Engineer: How does a small protein grip an exposed β-strand, where polar backbone groups need partners and greasy side chains need shelter from water? The target is a bacterial polymer-forming cytoskeletal protein.

Target sequence: MKKPKDEINAFLGKDTEFEGKFSFTGAVRIDGKLSGEIFSNGTLIVGESAIIKSQIHVAEMIISGEVHGDIFAEKKIEITVPGKLFGNIQTPKLVLEEGVIFEGNCKMKDLKEEKKKDPDLSPKKTEGLSILK

Starting minibinder: GKEETVSISLEGRFRNKNTGVPLSMAFAYDEDDKELAEQQLKRLLKGAKTPEEQEAVIEFFEMMMDELKELEQQ

Modelled complex:
């Protein structure tokens, strides 16, 4: 067992379903099914087995599972394989691993997002936004 | 900014696929308030109308408290 010290507590195991309001502080991982609303000033980690259908407001979000709904993340959204996100998002920073699925609209402006040195222009509207730093 | 303490609040309907018994529940955990978990368990058991619901509540709590205890001692 070789885990870093930055271990994230698991909440809602893969055999659980919850419908309602979920809020938290700190860093929490969800492995089960959740629908409704999620609110936090912290980090939400969506495990590979998770299916979330929610309106979500967090600071950071890391998605390895399946998420449907609208997400507002104050700092960052990261989708890692095999993550899937369906819905509209707003975040200053979006990081997509190669091979994930994102289908929806993304609003990323108004912050320090003009870090790209592209001659053309803003993020593409095609499926699966790729943003590398 | 260092890591904040963990607190969790749930309000809604919960189901464990292994038991299949749906529960309407409010559950809260606060790392800085150890008595809160016991109060939440008592409240959830009071709302559980059948022995099957009571068993599901206890199993849920035991899983969650084992996880949380392990982290506290590390």
């Amino acid at each position: 067992m070789k885990k870093p010290k930055d271990e994230i507590n698991a909440f809602l195991g893969k055999d659980t379903e919850f419908e309602g309001k979920f809020s938290f502080t700190g860093a929490v991982r969800i492995d089960g099914k959740l629908s409704g609303e999620i609110f936090s000033n912290g980090t939400l980690i969506v495990g590979e087995s998770a299916i979330i259908k929610s309106q979500i407001h967090v600071a950071e979000m890391i998605i390895s599972g399946e998420v449907h709904g609208d997400i507002f993340a104050e700092k960052k959204i990261e989708i890692t394989v095999p993550g899937k996100l369906f819905g509209n998002i707003q975040t200053p920073k979006l990081v997509l691993e190669e091979g994930v699925i994102f289908e929806g609209n993304c609003k990323m402006k108004d912050l320090k997002e003009e870090k790209k040195k592209d001659p053309d222009l803003s993020p593409k509207k095609t499926e699966g936004l790729s943003i590398l730093k | 900014g260092k890591e904040e303490t963990v607190s969790i609040s749930l309000e809604g309907r919960f189901r464990n696929k292994n038991t299949g018994v749906p529960l309407s529940m409010a559950f809260a955990y606060d790392e800085d308030d150890k008595e809160l978990a016991e109060q939440q368990l008592k409240r959830l058991l009071k709302g559980a109308k059948t022995p099957e619901e009571q068993e599901a509540v206890i199993e849920f709590f035991e899983m969650m408290m084992d996880e949380l205890k392990e982290l506290e001692q590390q």

Analyst: The binder lays its first strand along the target's, pairing backbones between target D15 and T25. Binder I8, L10 and F14, plus M64 from the second helix, meet a mostly hydrophobic face including target F11, F18 and F22. All structures and binding effects here are inferred by computation, not observed.

Engineer: The first mutant combines V6->S, G12->S and E67->Q. What happens?

Analyst: Binder V6 grazes target T25, G12 lies lightly against F18, E19 and G20, and E67 brushes A10. The combination is expected to hurt badly, leaving no reliable binding mode. Serine may crowd the glycine's space, but the three mutations cannot be separated.

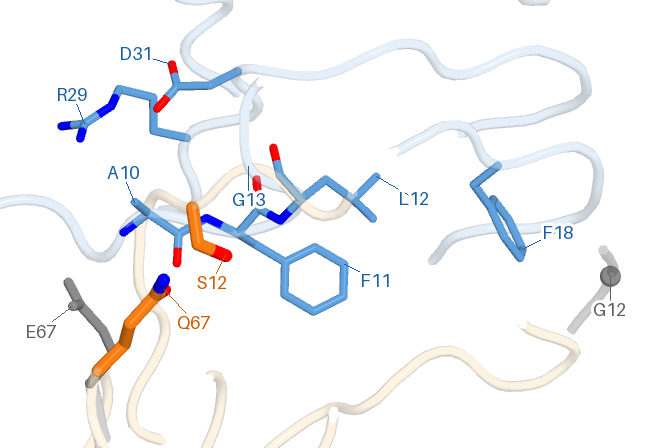
G12->S and E67->Q overlaid on the earlier pose near target A10, F11 and F18, with old side chains gray, new ones orange and target residues blue. These views use one predicted model apiece and draw its polar contacts as dashes; some don't hold up in repeat predictions, and the text doesn't count them.

Engineer: What about I8->E, F14->I and L71->V?

Analyst: Binder I8 rests against target F11, F22 and V28, F14 against L12 and T16, and L71 just reaches N9. This is expected to hurt severely, with no dependable placement. Burying glutamate among hydrophobic residues is plausibly costly, though the other mutations may contribute.

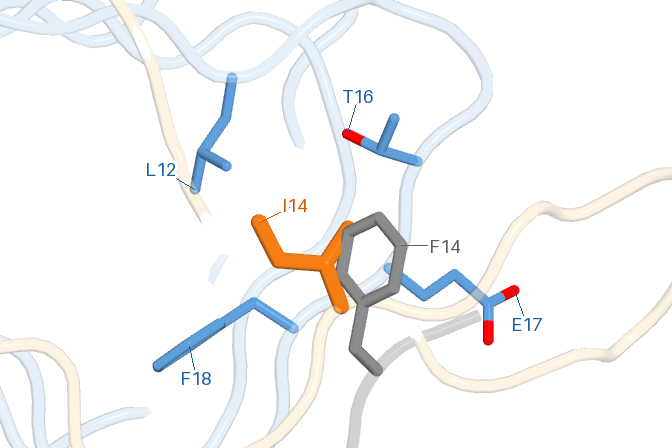
F14->I beside target L12, T16, E17 and F18.

Engineer: And D33->H, in a binder loop?

Analyst: D33 has no lasting contact with the target, and predicted binding is essentially unchanged. Histidine finds no partner either, so the starting design remains the current lead.

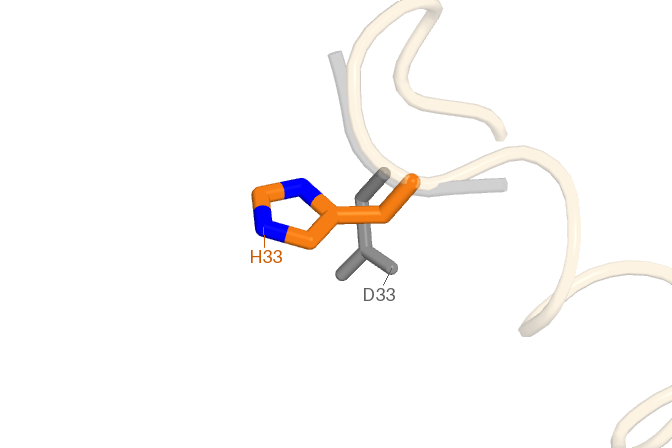
D33->H, with no target residue near enough to show.

Engineer: Does E4->Q matter?

Analyst: Binder E4 also lacks a steady partner. The swap is expected to make little difference. Glutamine settles against target G26, apparently too peripheral a contact to count, and is not kept.

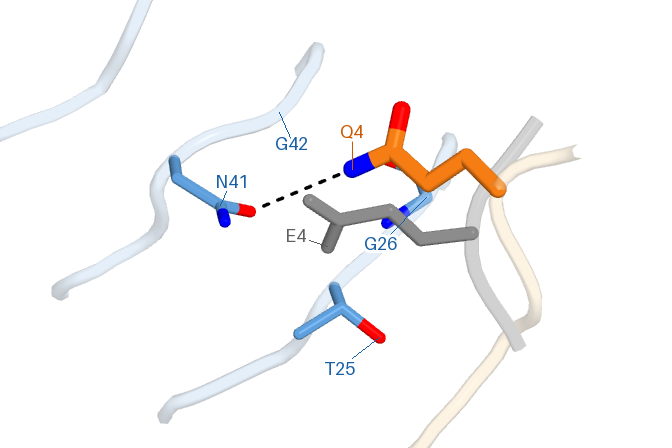
E4->Q near target T25, G26, N41 and G42.

Engineer: How about R13->I with E59->D?

Analyst: Binder R13 pairs its backbone with target E19, while E59 makes no regular contact. The pair is expected to be neutral and is dropped. Isoleucine preserves the backbone bond, which needs no particular side chain. Position 59 stays uninvolved, and binder I8 loses target F11.

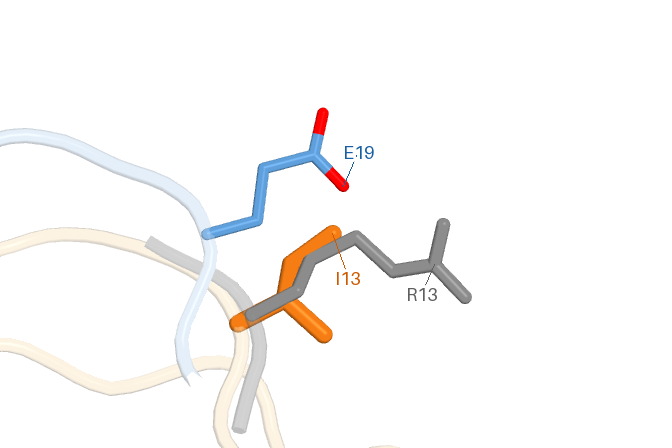
R13->I beside target E19.

Engineer: Suppose F14->I comes with D33->H.

Analyst: Binder F14 covers target L12 and T16, and D33 sits apart. A large loss is expected, with no trustworthy complex. Since D33->H is neutral alone, F14->I is the likely cause. This version of the binder may depend on the ring's bulk.

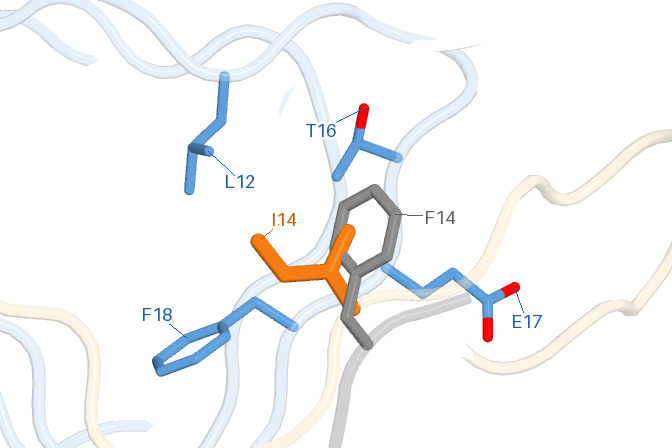
F14->I near target L12, T16, E17 and F18.

Engineer: What does E67->L do?

Analyst: Binder E67, in the second helix, only skims target A10. The mutation is expected to help greatly, and this mutant becomes the current lead. Leucine nestles against target F11 and V28, probably sheltering a patch that a charged side chain suits poorly. The binder shifts: its M63 reaches target F11, L71 meets G26, and E70 forms a salt bridge with K3. In exchange, binder S7 loses a hydrogen bond to target T25, and binder I8 leaves F11 and F22.

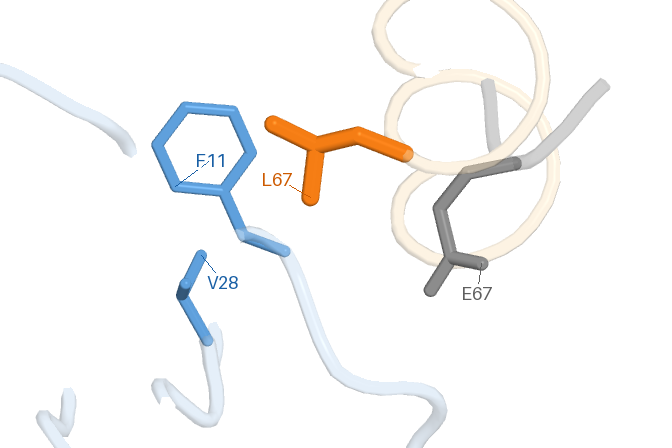
E67->L by target F11 and V28, with the old binder overlaid on the new pose.

Engineer: From there, what about G12->Q?

Analyst: Binder G12 lightly contacts target F18, E19 and G20. Glutamine is expected to hurt sharply, and no convincing pose emerges. This mutation stands alone, suggesting that the paired strands leave little room for a side chain here.

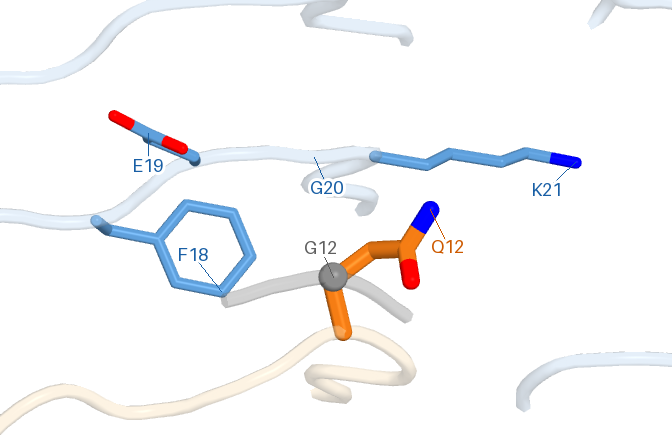
G12->Q beside target F18, E19, G20 and K21.

Engineer: And reversing a charge with D66->R?

Analyst: Binder D66 has no consistent target contact. Predicted binding stays about level. Arginine brushes target N9 and binder N18 gains contact with target D15, but the current lead stands.

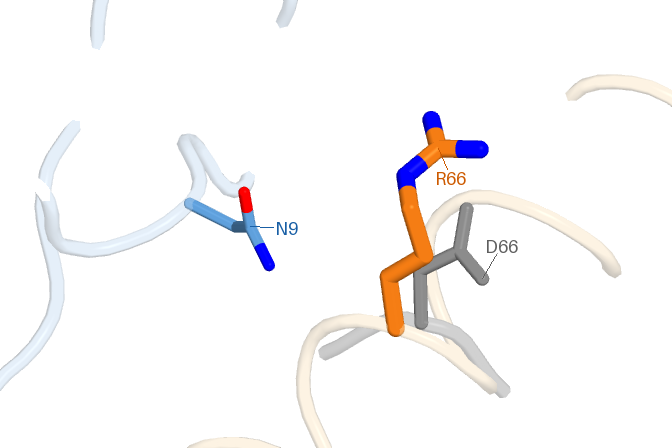
D66->R near target N9.

Engineer: How does S9->T fare?

Analyst: Binder S9 pairs its backbone with target S23. Threonine is expected neither to help nor to hurt, so serine stays. It keeps the pairing and adds a hydrogen bond to S23, perhaps merely replacing one that water would supply.

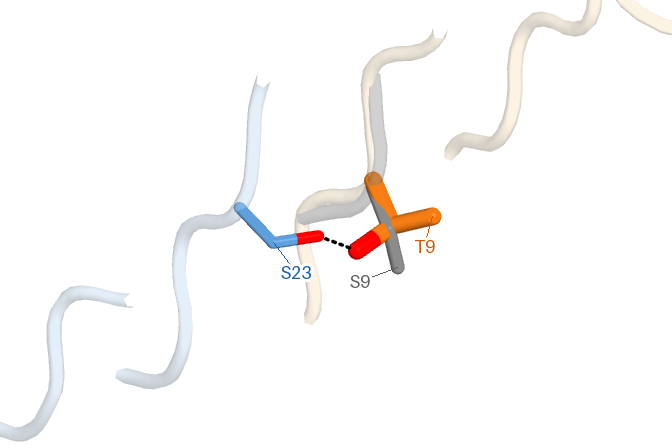
S9->T beside target S23.

Engineer: What about L10->M?

Analyst: Binder L10 sits among target F11, F18 and F22. No real change is expected. Methionine contacts the same rings, so either flexible hydrophobic chain seems to fit. The current lead keeps leucine.

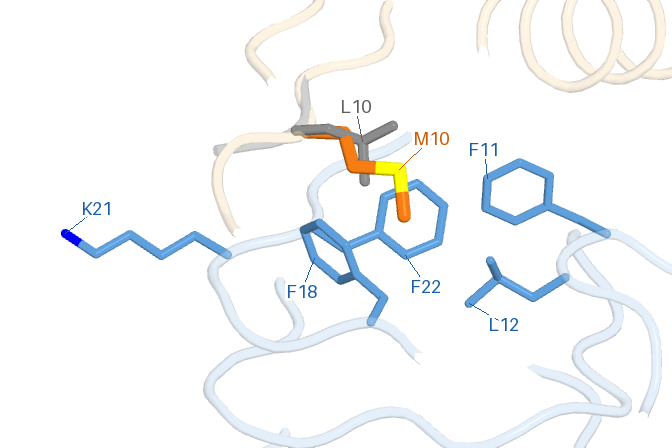
L10->M among target F11, F18 and F22.

Engineer: And L10->M, R13->I and F14->I together?

Analyst: Binder L10 occupies that aromatic cluster, R13 now has a salt bridge as well as backbone pairing with target E19, and F14 contacts L12 and T16. The set is expected to help, and all three carry forward. M10 retains the rings, and I13 keeps the pairing without the salt bridge. I14 trades target L12 for F18, which binder M25 also reaches.

Better coverage of F18 may explain the gain, but no single mutation earns the credit. F14->I fares badly in the starting design, so its effect evidently depends on its surroundings, perhaps including the shift that comes with L67.

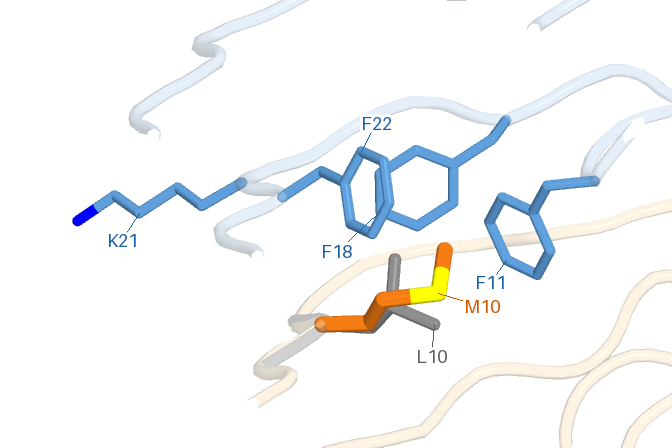
L10->M beside target F11, F18, K21 and F22.

Engineer: What follows from G12->R with M64->W?

Analyst: Binder G12 skims target F18 through G20, and M64 leans on F11. These are expected to hurt greatly, with no credible docking arrangement. Both add bulk and either could clash, although arginine's result fits the earlier losses when glycine is replaced.

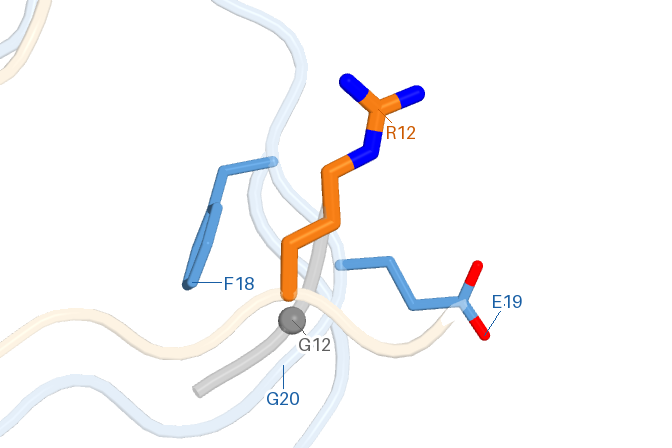
G12->R near target F18, E19 and G20.

Engineer: And E70->R?

Analyst: Binder E70 forms a salt bridge with target K3 and rests on target I8. The reversal is expected to hurt considerably. Arginine only grazes target E7 and N9. As the pose shifts, binder L71 gains target V28 but I14 loses F18. Replacing attraction to a lysine with repulsion may unsettle the helix's position.

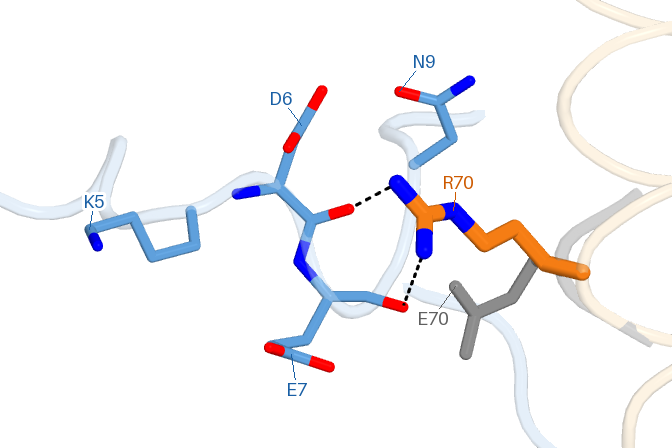
E70->R near target K5, D6, E7 and N9, with the old binder overlaid on the new pose.

Engineer: What about I13->V and A28->V?

Analyst: Binder I13 pairs with the backbone of target E19, while binder A28, in the second strand, has no persistent target contact. Together they are expected to help, giving a new current lead. V13 keeps the pairing and binder V28 stays off the interface, so contacts don't explain the gain. Valine favors β-strands and might steady the binder's sheet.

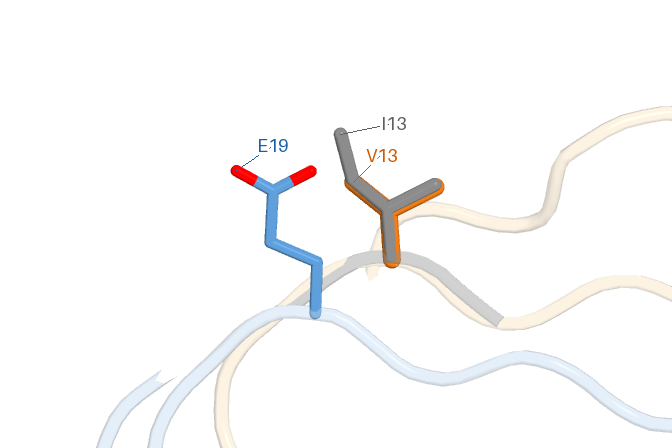
I13->V beside target E19.

Engineer: How do E11->V and M63->W fare?

Analyst: Binder E11 pairs with the backbone of target K21, and M63 lies against F11 and L12. Predicted binding suffers greatly. Valine keeps the pairing, but tryptophan merely brushes target A10, and the pose moves. Binder S7 and I8 regain their starting contacts, while binder L67 loses target F11, M25 loses F18, and K17 loses E17. Tryptophan may be too bulky, though its effect is not isolated.

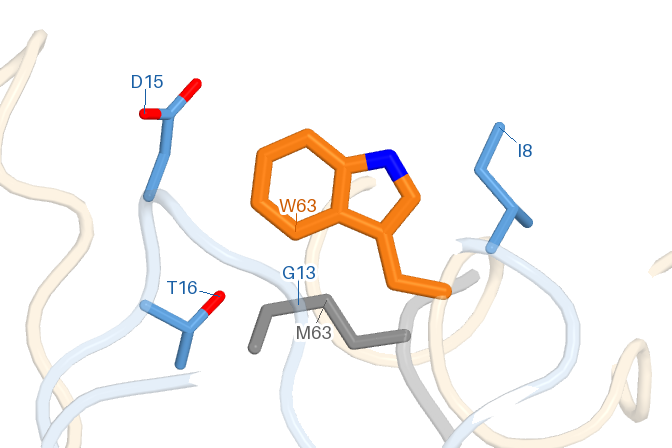
M63->W near target I8, G13, D15 and T16, with the old binder overlaid on the new pose.

Engineer: And T5->V?

Analyst: Binder T5 makes a backbone hydrogen bond to target T25. Valine, despite its similar shape, is expected to hurt a great deal. The bond disappears, leaving faint contact with target T25 and G26. Threonine's hydroxyl may help hold the loop in a shape that permits that bond.

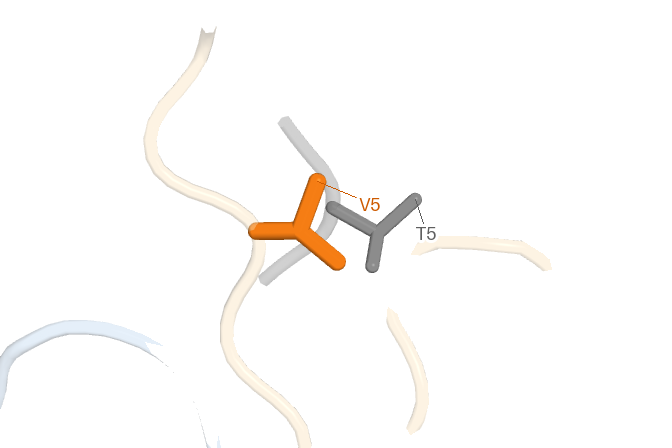
T5->V with the old binder overlaid on the new pose and no target residue near enough to show.

Engineer: What of V13->I, M63->Q and E70->A?

Analyst: Binder V13 pairs with target E19, M63 covers F11 and L12, and E70 rests on target I8, now without its salt bridge. A steep decline is expected. I13 keeps the pairing, Q63 contacts target F11 and hydrogen-bonds to L12's backbone, and A70 meets N9. However, binder I14 and M25 both lose target F18. Poorer hydrophobic coverage could be responsible, but no one mutation can be blamed.

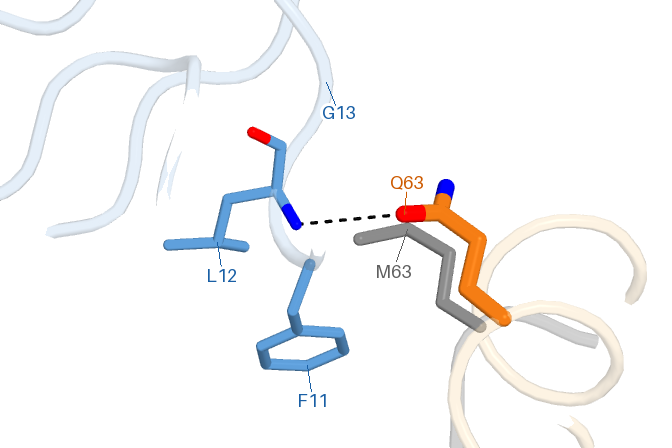
M63->Q near target F11, L12 and G13, with the old binder overlaid on the new pose.

Engineer: And L67->I with E70->M?

Analyst: Binder L67 contacts target F11 and V28, and E70 contacts target I8. The pair is expected to hurt heavily. Neither replacement holds a steady contact. Binder M25 also loses target F18, L71 loses G26, and Q74 loses its hydrogen bond to A27's backbone. Isoleucine branches nearer the backbone and may fit this helix poorly, though losing E70 could matter as much.

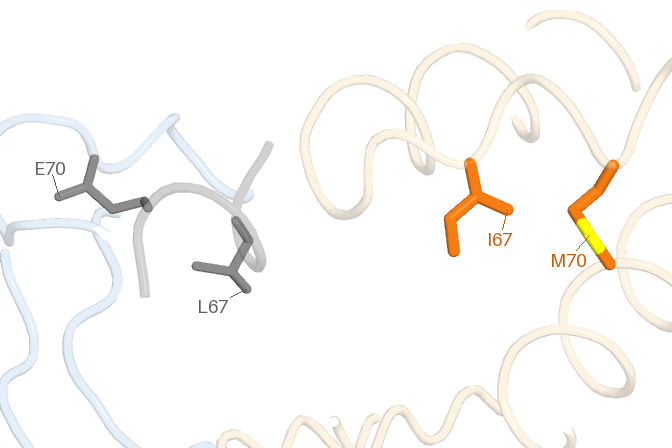
L67->I and E70->M with the old binder overlaid on the new pose and no target residue near enough to show.

Engineer: Which design comes out best?

Analyst: The one carrying L10->M, R13->V, F14->I, A28->V and E67->L relative to the start. It is expected to bind far better, and its interface is modelled with confidence.

Final sequence: GKEETVSISMEGVIRNKNTGVPLSMAFVYDEDDKELAEQQLKRLLKGAKTPEEQEAVIEFFEMMMDLLKELEQQ

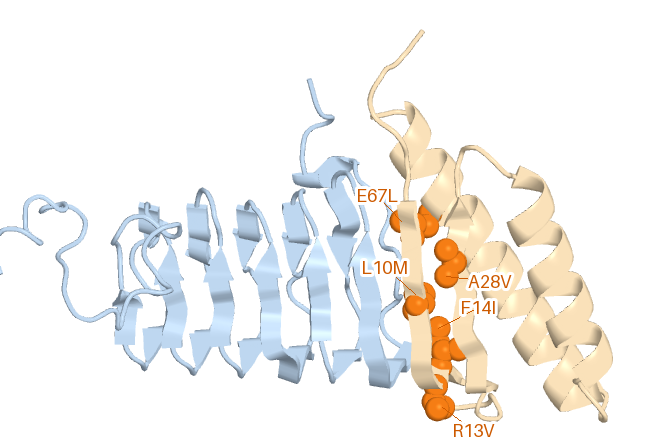
The final complex, with the target pale blue, the binder pale orange and side chains that differ from the start as orange spheres.

Engineer: What does this target want from a binder?

Analyst: The predictions favor a paired strand backed by a hydrophobic helix face. Binder positions 7, 9, 11, 13, 15 and 17 pair backbones with target T25, S23, K21, E19, E17 and D15. Position 9 accepts serine or threonine, and position 13 does well with valine. Glycine is favored at 12 and threonine at 5.

On the hydrophobic side, binder position 10 takes leucine or methionine against target F11, F18 and F22, while I14 and M25 cover F18, with isoleucine's suitability depending on context. Binder M63, M64 and L67 surround target F11. Leucine at 67, which also reaches target V28, gives the clearest single predicted gain. Glutamate is favored at 70, against target I8.

The predictions argue against a side chain at binder position 12, valine at 5 and positive charge at 70. Less certainly, because they come with other mutations, they disfavor charge at 8, tryptophan at 63 or 64, glutamine at 63 and isoleucine at 67. Extra polar contacts at the rim offer little predicted benefit.